# Designing a minibinder against a tail assembly chaperone

The target is a tail assembly chaperone from Ancylobacter, or possibly one domain of it.

Target sequence: MPIMDQLHTAQAATIPMVRVRHGSVVFDIDSLDEALAFATAHPHPGGAYEEMLRLLRGATDPEDVAEAGHAFQWWAEATNLVAGPVRC

Starting binder: SPVAGLSAGERRALIRILEEELRILQGDLKNLFEEYVAKRKELLSKGDRRAYRRAKSEARRRFKELRARIRTAQILLIEARS

The predicted pose of the binder on its target:
Amino acid sequence: MPIMDQLHTAQAATIPMVRVRHGSVVFDIDSLDEALAFATAHPHPGGAYEEMLRLLRGATDPEDVAEAGHAFQWWAEATNLVAGPVRC
Amino acid sequence: SPVAGLSAGERRALIRILEEELRILQGDLKNLFEEYVAKRKELLSKGDRRAYRRAKSEARRRFKELRARIRTAQILLIEARS
């Protein structure tokens, strides 16, 4: 099963939605559990990537959840994993 | 549309300009992300919560600005290639 299909419905708190690409498939990521699963499936060696993972794993209160979501979004943008605009 | 009315030569030139701009902006995003994560880690390890809040606010502003420029260039590039 693809890792995205195995995420539990009782996942961690909601984050701002990020549309990401894996191969030819596009996913909408809007929870910490989904973000962690996606980031783990797309490893990028480096301290910034590892710190982003730490934030996703450790976020519990709302401020930390928002920060983890932003870190995931910024990481996905910085690694060119965000799906671009659709063609007209 | 800003692309409407351009000659074929002008479209090709615009495409090259936009592709270069996107490459530069993408590099800027990567640098900003790495810079912020390192600064965040340093400031929190020092316990400097005020500096940490300032750095976070500045990073959000810079990411928002870069994201907007990238989105605009991507939309124009799609139009120029159509």

The structures and effects described here are computed, so they are plausible predictions that no measurement has confirmed.

## The binder's two helices against the target

What does Lys41Ile do to the starting binder, our first template? Lys41, on the binder's first helix, only grazes the target's Glu51. The variant is predicted to bind better and becomes the template. Ile41 rests against Glu51, which suggests that a compact hydrophobic group gains more from the glutamate's carbon stem than a flexible lysine gains from its charge.

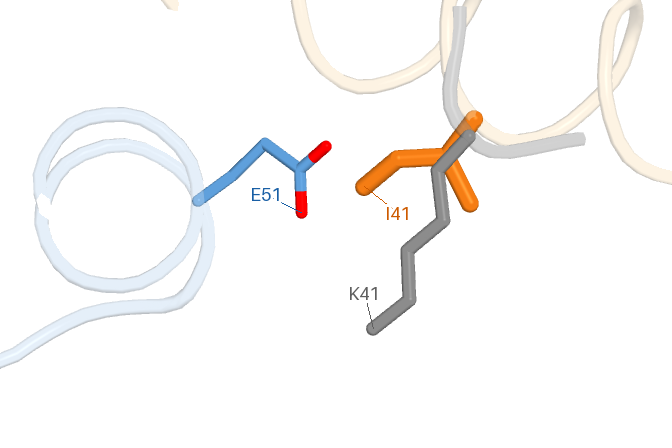
Lys41Ile beside the target's Glu51, with the old side chain in gray, the new one in orange and the target in blue. The close-ups each come from a single predicted structure, whose polar contacts are dashed; some don't hold up in repeat predictions, and the text doesn't count them.

How does Leu29His fare? Leu29, also on the binder's first helix, lies against the target's Glu77. Predicted affinity decreases sharply, and the template keeps its leucine. The variant has no reliable placement on the target, so we can only infer that a flat, polar ring fits poorly in a space suited to an aliphatic side chain.

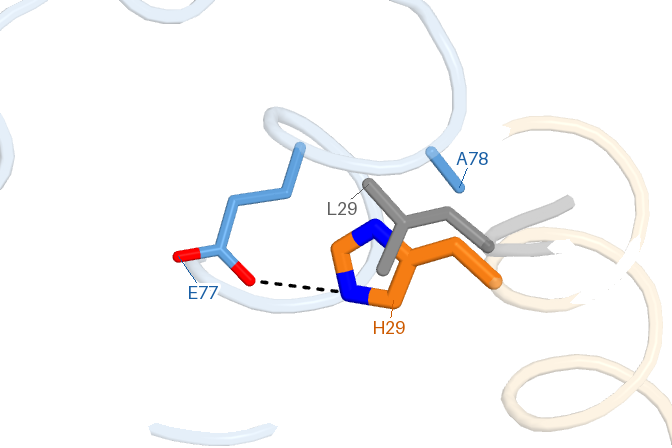
Leu29His with the target's Glu77 and Ala78.

What happens when Phe63Trp enlarges a ring on the binder's second helix? Phe63 touches the target's Trp74. The mutation is computed to be highly unfavorable, and no trustworthy complex emerges. Tryptophan is still aromatic, so this site probably depends on the particular size and shape of phenylalanine.

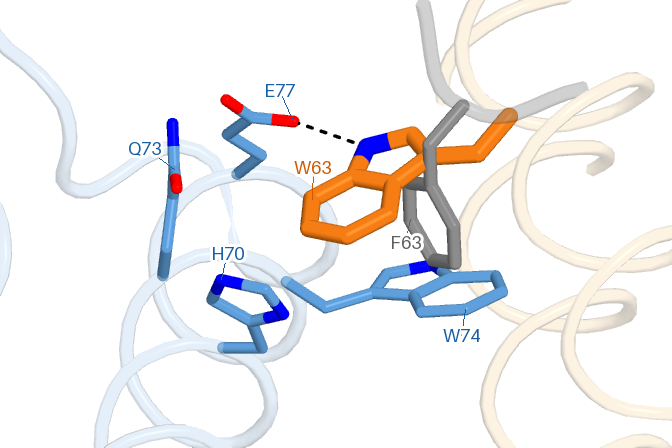
Phe63Trp with the target's His70, Gln73, Trp74 and Glu77.

What should we expect from Gln26Lys? In the template, this first-helix glutamine hydrogen-bonds to the target's backbone at Glu77 and Ala78 and touches its Asn80. The variant is predicted to bind far worse, and its position is uncertain. A neutral amide suits the exposed backbone near the end of a target helix, whereas a longer, charged side chain may be hard to accommodate there.

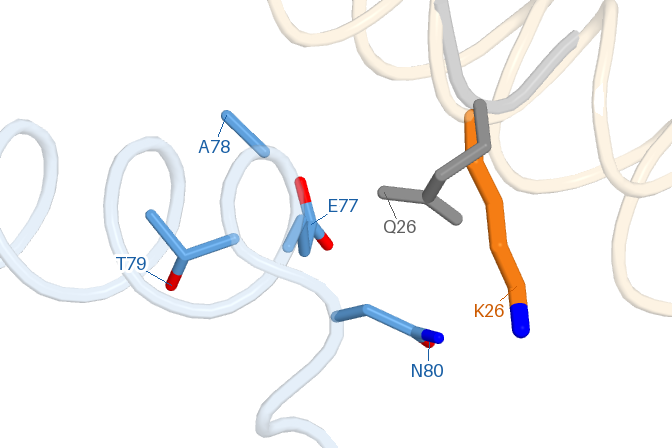
Gln26Lys, overlaid on the template's pose, with target residues Glu77 to Asn80.

## The binder's arginines and aromatic contacts

What follows from Arg40Asn? From the binder's first helix, Arg40 forms salt bridges with the target's Glu51 and Glu67 and lies against its Leu55 and Glu67. The mutation is predicted to weaken binding, and the variant cannot be placed with confidence. Short and neutral, asparagine presumably cannot span the two acids as arginine does.

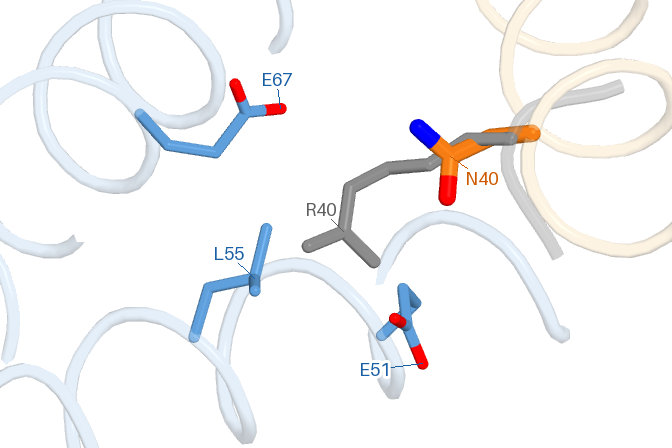
Arg40Asn, overlaid on the template's pose, with the target's Glu51, Leu55 and Glu67.

And the same exchange on the second helix, Arg60Asn? The binder's Arg60 hydrogen-bonds to the target's His70 and leans on its Trp74. Predicted affinity is about the same, so the template stands. Asn60 still touches Trp74 but loses the hydrogen bond, which apparently adds little.

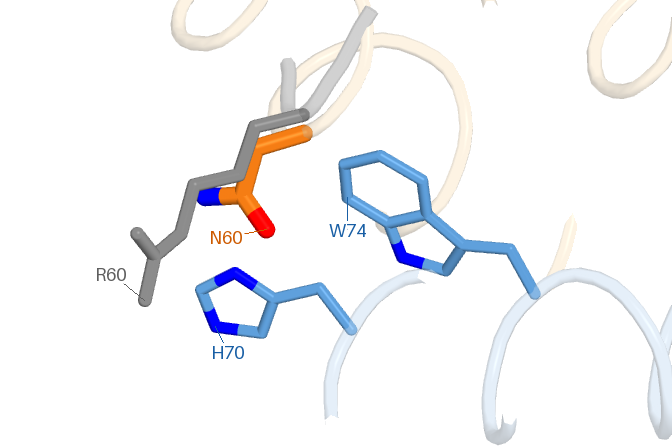
Arg60Asn with the target's His70 and Trp74.

Where does Arg67Asn fall? Two turns along the same binder helix, Arg67 makes a salt bridge with the target's Glu77. Here predicted affinity decreases steeply, leaving no dependable bound arrangement. The likely cause is that asparagine has neither the reach nor the charge to pair with that glutamate. The cost of a substitution evidently depends on the partners of the residue it replaces.

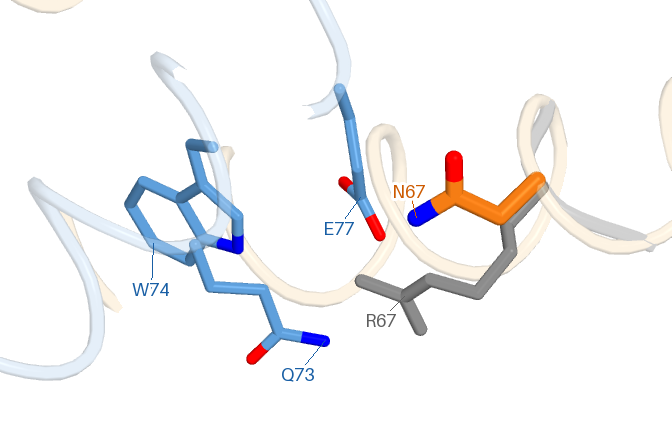
Arg67Asn, overlaid on the template's pose, with the target's Gln73, Trp74 and Glu77.

What if the binder's position 40 receives a large ring, as in Arg40Tyr? This again replaces the arginine that links the target's Glu51 and Glu67 beside Leu55. The variant is predicted to bind worse, and Arg40 stays. The binder docks differently, with Tyr40 against the target's Val25 and Phe27 and hydrogen-bonded to the backbone of its Val26. Both replacements at this position remove a positive charge, so the original site seems to need charge as well as reach.

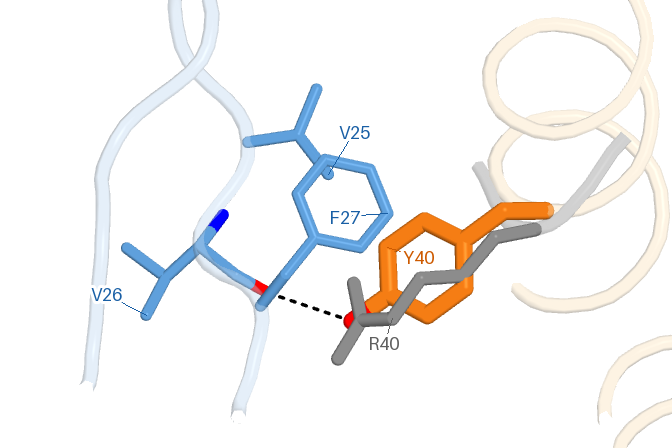
Arg40Tyr with the target's Val25, Val26 and Phe27, the template overlaid on the variant's pose.

How does a flexible side chain compare with a ring in Phe63Met? The binder's Phe63, as before, sits against the target's Trp74. The change is predicted to weaken binding greatly, and it yields no convincing placement. With methionine and tryptophan both unfavorable, hydrophobic character alone seems insufficient, and the fit of the phenyl ring probably matters.

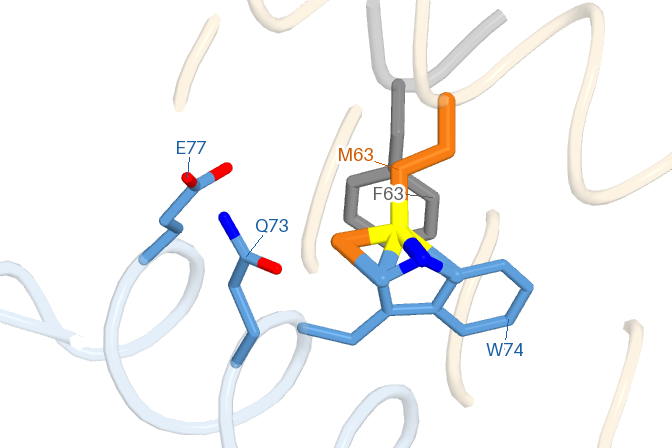
Phe63Met with the target's Gln73, Trp74 and Glu77.

## From the target's Glu67 to its Pro85 loop

What is the effect of Lys56Asn? Lys56, on the binder's second helix, forms a salt bridge with the target's Glu67. This variant is computed to be strongly unfavorable and is set aside. Its bound position is unresolved, but asparagine may simply be too short to make useful contact from here.

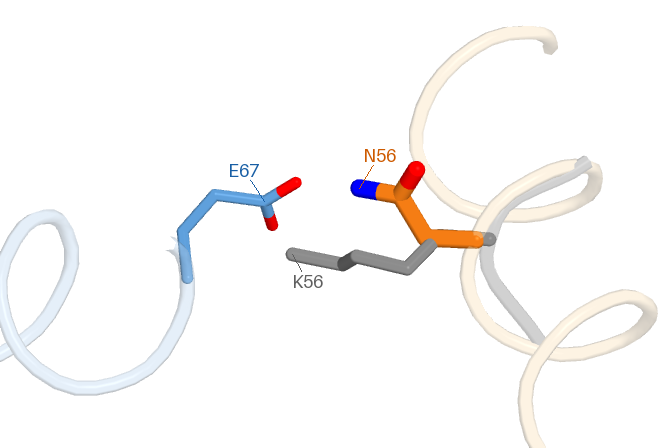
Lys56Asn, overlaid on the template's pose, with the target's Glu67.

What does Phe33Glu do in the middle of the binder's first helix? Phe33 nestles among the target's Ala48, Trp74, Trp75 and Ala78. Predicted affinity decreases greatly, with no credible complex to inspect. Glutamate would have to give up its surrounding water to enter this nonpolar pocket, probably with little in return.

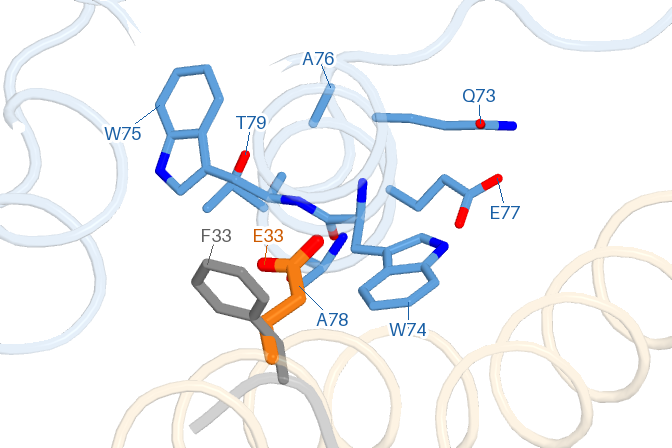
Phe33Glu, overlaid on the template's pose, with target residues including Trp74, Trp75 and Ala78.

What about Gln74Glu, which changes charge while nearly preserving shape? The binder's Gln74, late in the second helix, rests on Pro85 in a target loop. The variant is predicted to bind much worse and has no well-defined placement. The proline contact alone does not explain so large an effect, though a new negative charge may be unwelcome near an already acidic surface.

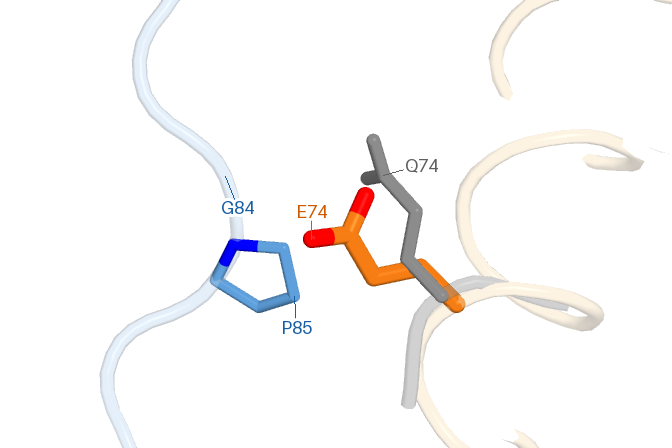
Gln74Glu, overlaid on the template's pose, with the target's Gly84 and Pro85.

How does the nonpolar replacement Phe33Pro behave? The binder again gives up the ring held by the target's Ala48, Trp74, Trp75 and Ala78. The mutation is computed to be very unfavorable, and the template retains Phe33. No reliable structure results, but proline is likely too small to fill the pocket. It also lacks the backbone amide hydrogen that helps hold a helix together.

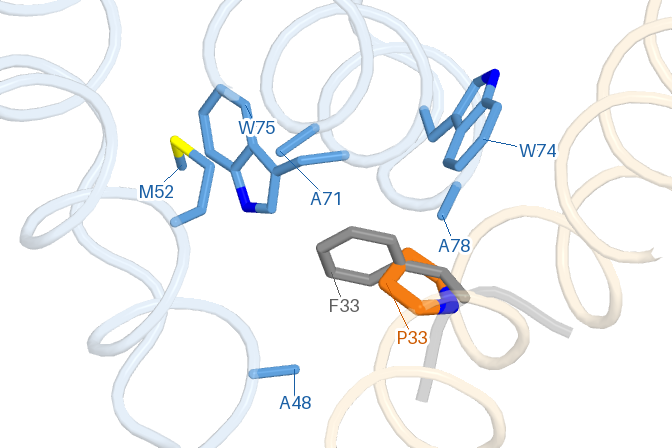
Phe33Pro, overlaid on the template's pose, with target residues including Ala48, Trp74, Trp75 and Ala78.

What comes of Lys56Tyr? It replaces the binder lysine that pairs with the target's Glu67. The variant is predicted to bind far better and becomes the template, now carrying Lys41Ile+Lys56Tyr. Tyr56 lies against the target's Glu67 and His70. Asparagine and tyrosine both remove the salt bridge, so their opposite outcomes suggest that reach and contact surface matter more here than charge.

Contacts shift elsewhere too. The binder's Leu29 and Leu32 now touch the target's Trp74, with Leu29 adding a backbone hydrogen bond to it, while the binder's Gln26 lets go of the target's Glu77, Ala78 and Asn80. Some of the effect may therefore arise away from the tyrosine.

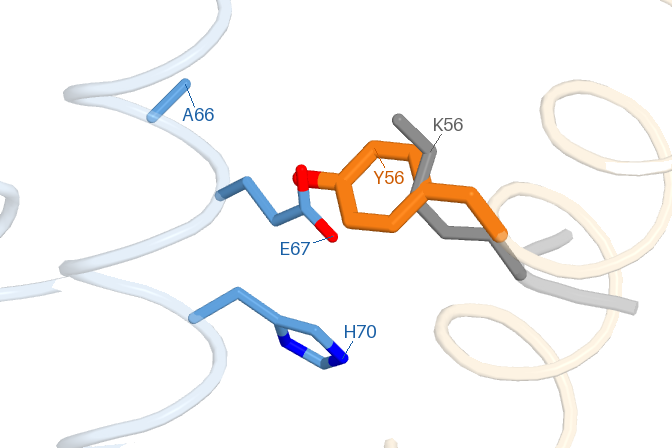
Lys56Tyr with the target's Ala66, Glu67 and His70.

## The far end of the binder's second helix

What does Glu79Ile change? Glu79, near the binder's C-terminus, has no persistent contact with the target. The mutation is computed to be roughly neutral and is not carried forward. Ile79 finds no lasting partner either, so the position probably lies outside the working interface.

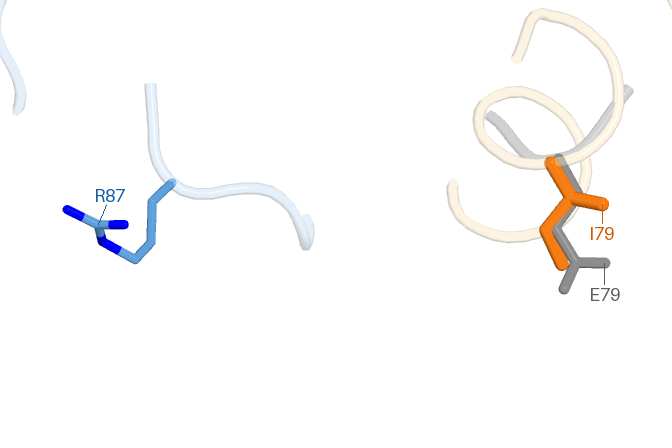
Glu79Ile with the target's Arg87.

And Ile70Lys, further back on that helix? The binder's Ile70 likewise has no persistent contact with the target. Predicted affinity increases, and the mutation joins the template. Lys70 forms a salt bridge with the target's Glu77 and a hydrogen bond with its Asn80, plausibly because a long chain with a charged tip reaches polar groups that isoleucine cannot use. Meanwhile, the binder's Gln26 regains its earlier contacts, and its Leu29 and Leu32 lose theirs with the target's Trp74.

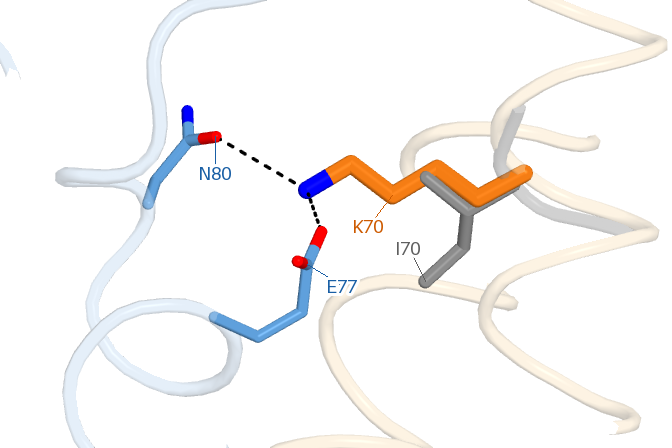
Ile70Lys with the target's Glu77 and Asn80.

## The target's nonpolar pocket and acidic rim

How does the pocket respond to Phe33Trp? In the current template, the binder's Phe33 touches the target's Ala48, Met52, Trp74, Trp75 and Ala78. The variant is predicted to bind about equally well, so phenylalanine stays. Trp33 keeps these partners and adds the target's Ala71, while the binder's Arg40 loses its packing against the target's Glu67. The pocket seems to accept either aromatic side chain without rewarding the extra bulk.

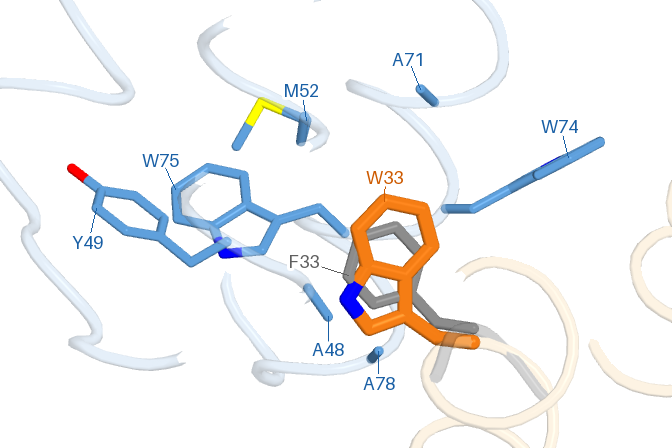
Phe33Trp with target residues including Ala48, Met52, Ala71, Trp74 and Trp75.

What happens when Tyr52Arg brings a positive charge toward the target's Glu67? Tyr52, early in the binder's second helix, both touches that glutamate and hydrogen-bonds to it. Predicted affinity is essentially unchanged, and the template keeps tyrosine. Arg52 settles on no target residue. Elsewhere, the binder's Arg67 gains contact with the target's Gln73, its Arg40 stops packing against the target's Glu67, and its Lys70 loses the hydrogen bond to the target's Asn80. The tyrosine's contacts appear dispensable, and a nearby opposite charge does not guarantee a salt bridge.

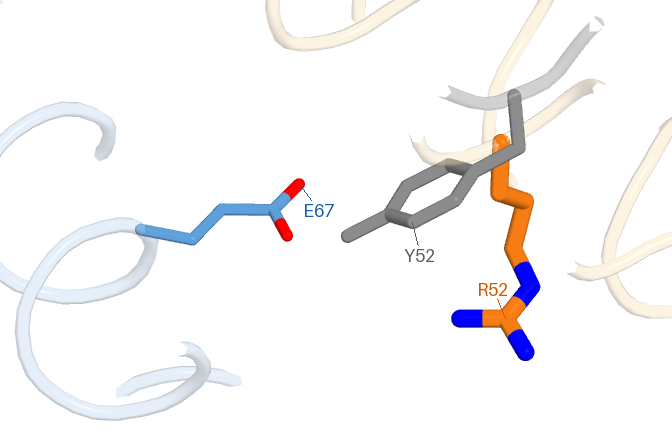
Tyr52Arg with the target's Glu67.

## The whole interface

The best design in the series is Lys41Ile+Lys56Tyr+Ile70Lys. It is predicted to bind far better than the starting binder, and its interface is modelled with confidence. In this complex, the binder's Tyr56 lies against the target's Glu67 and Trp74 and hydrogen-bonds to its His70.

Final binder: SPVAGLSAGERRALIRILEEELRILQGDLKNLFEEYVAKRIELLSKGDRRAYRRAYSEARRRFKELRARKRTAQILLIEARS

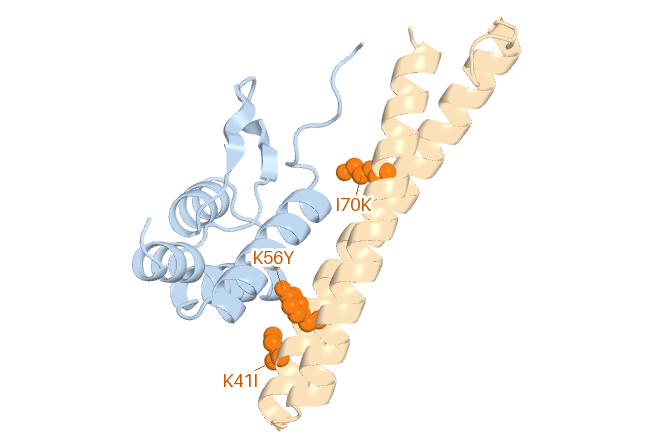
The final complex, with the target in pale blue, the binder in pale orange and the side chains that differ from the start as orange spheres.

What, then, does this target want from a binder? The predictions favor aromatic side chains around the target's Trp74: phenylalanine or tryptophan at binder position 33, phenylalanine at 63 and tyrosine at 56. Around them, they favor long, positive side chains that can reach the target's acids, with the binder's Arg40 meeting Glu51 and Glu67, and its Arg67 and Lys70 meeting Glu77. Not every neighbor of an acid needs a charge, since isoleucine at binder position 41 and tyrosine at 56 are both preferred to lysine. Toward the target's Asn80 and Pro85 loop, the predictions favor keeping the binder's Gln26, Leu29 and Gln74. Binder positions 52, 60 and 79 tolerate the replacements tried.

The predictions argue against an acid or proline at binder position 33, a larger ring or flexible chain at 63, and removal of the arginine at 40 or 67. They also disfavor a short side chain at 56, histidine at 29, lysine at 26 and glutamate at 74.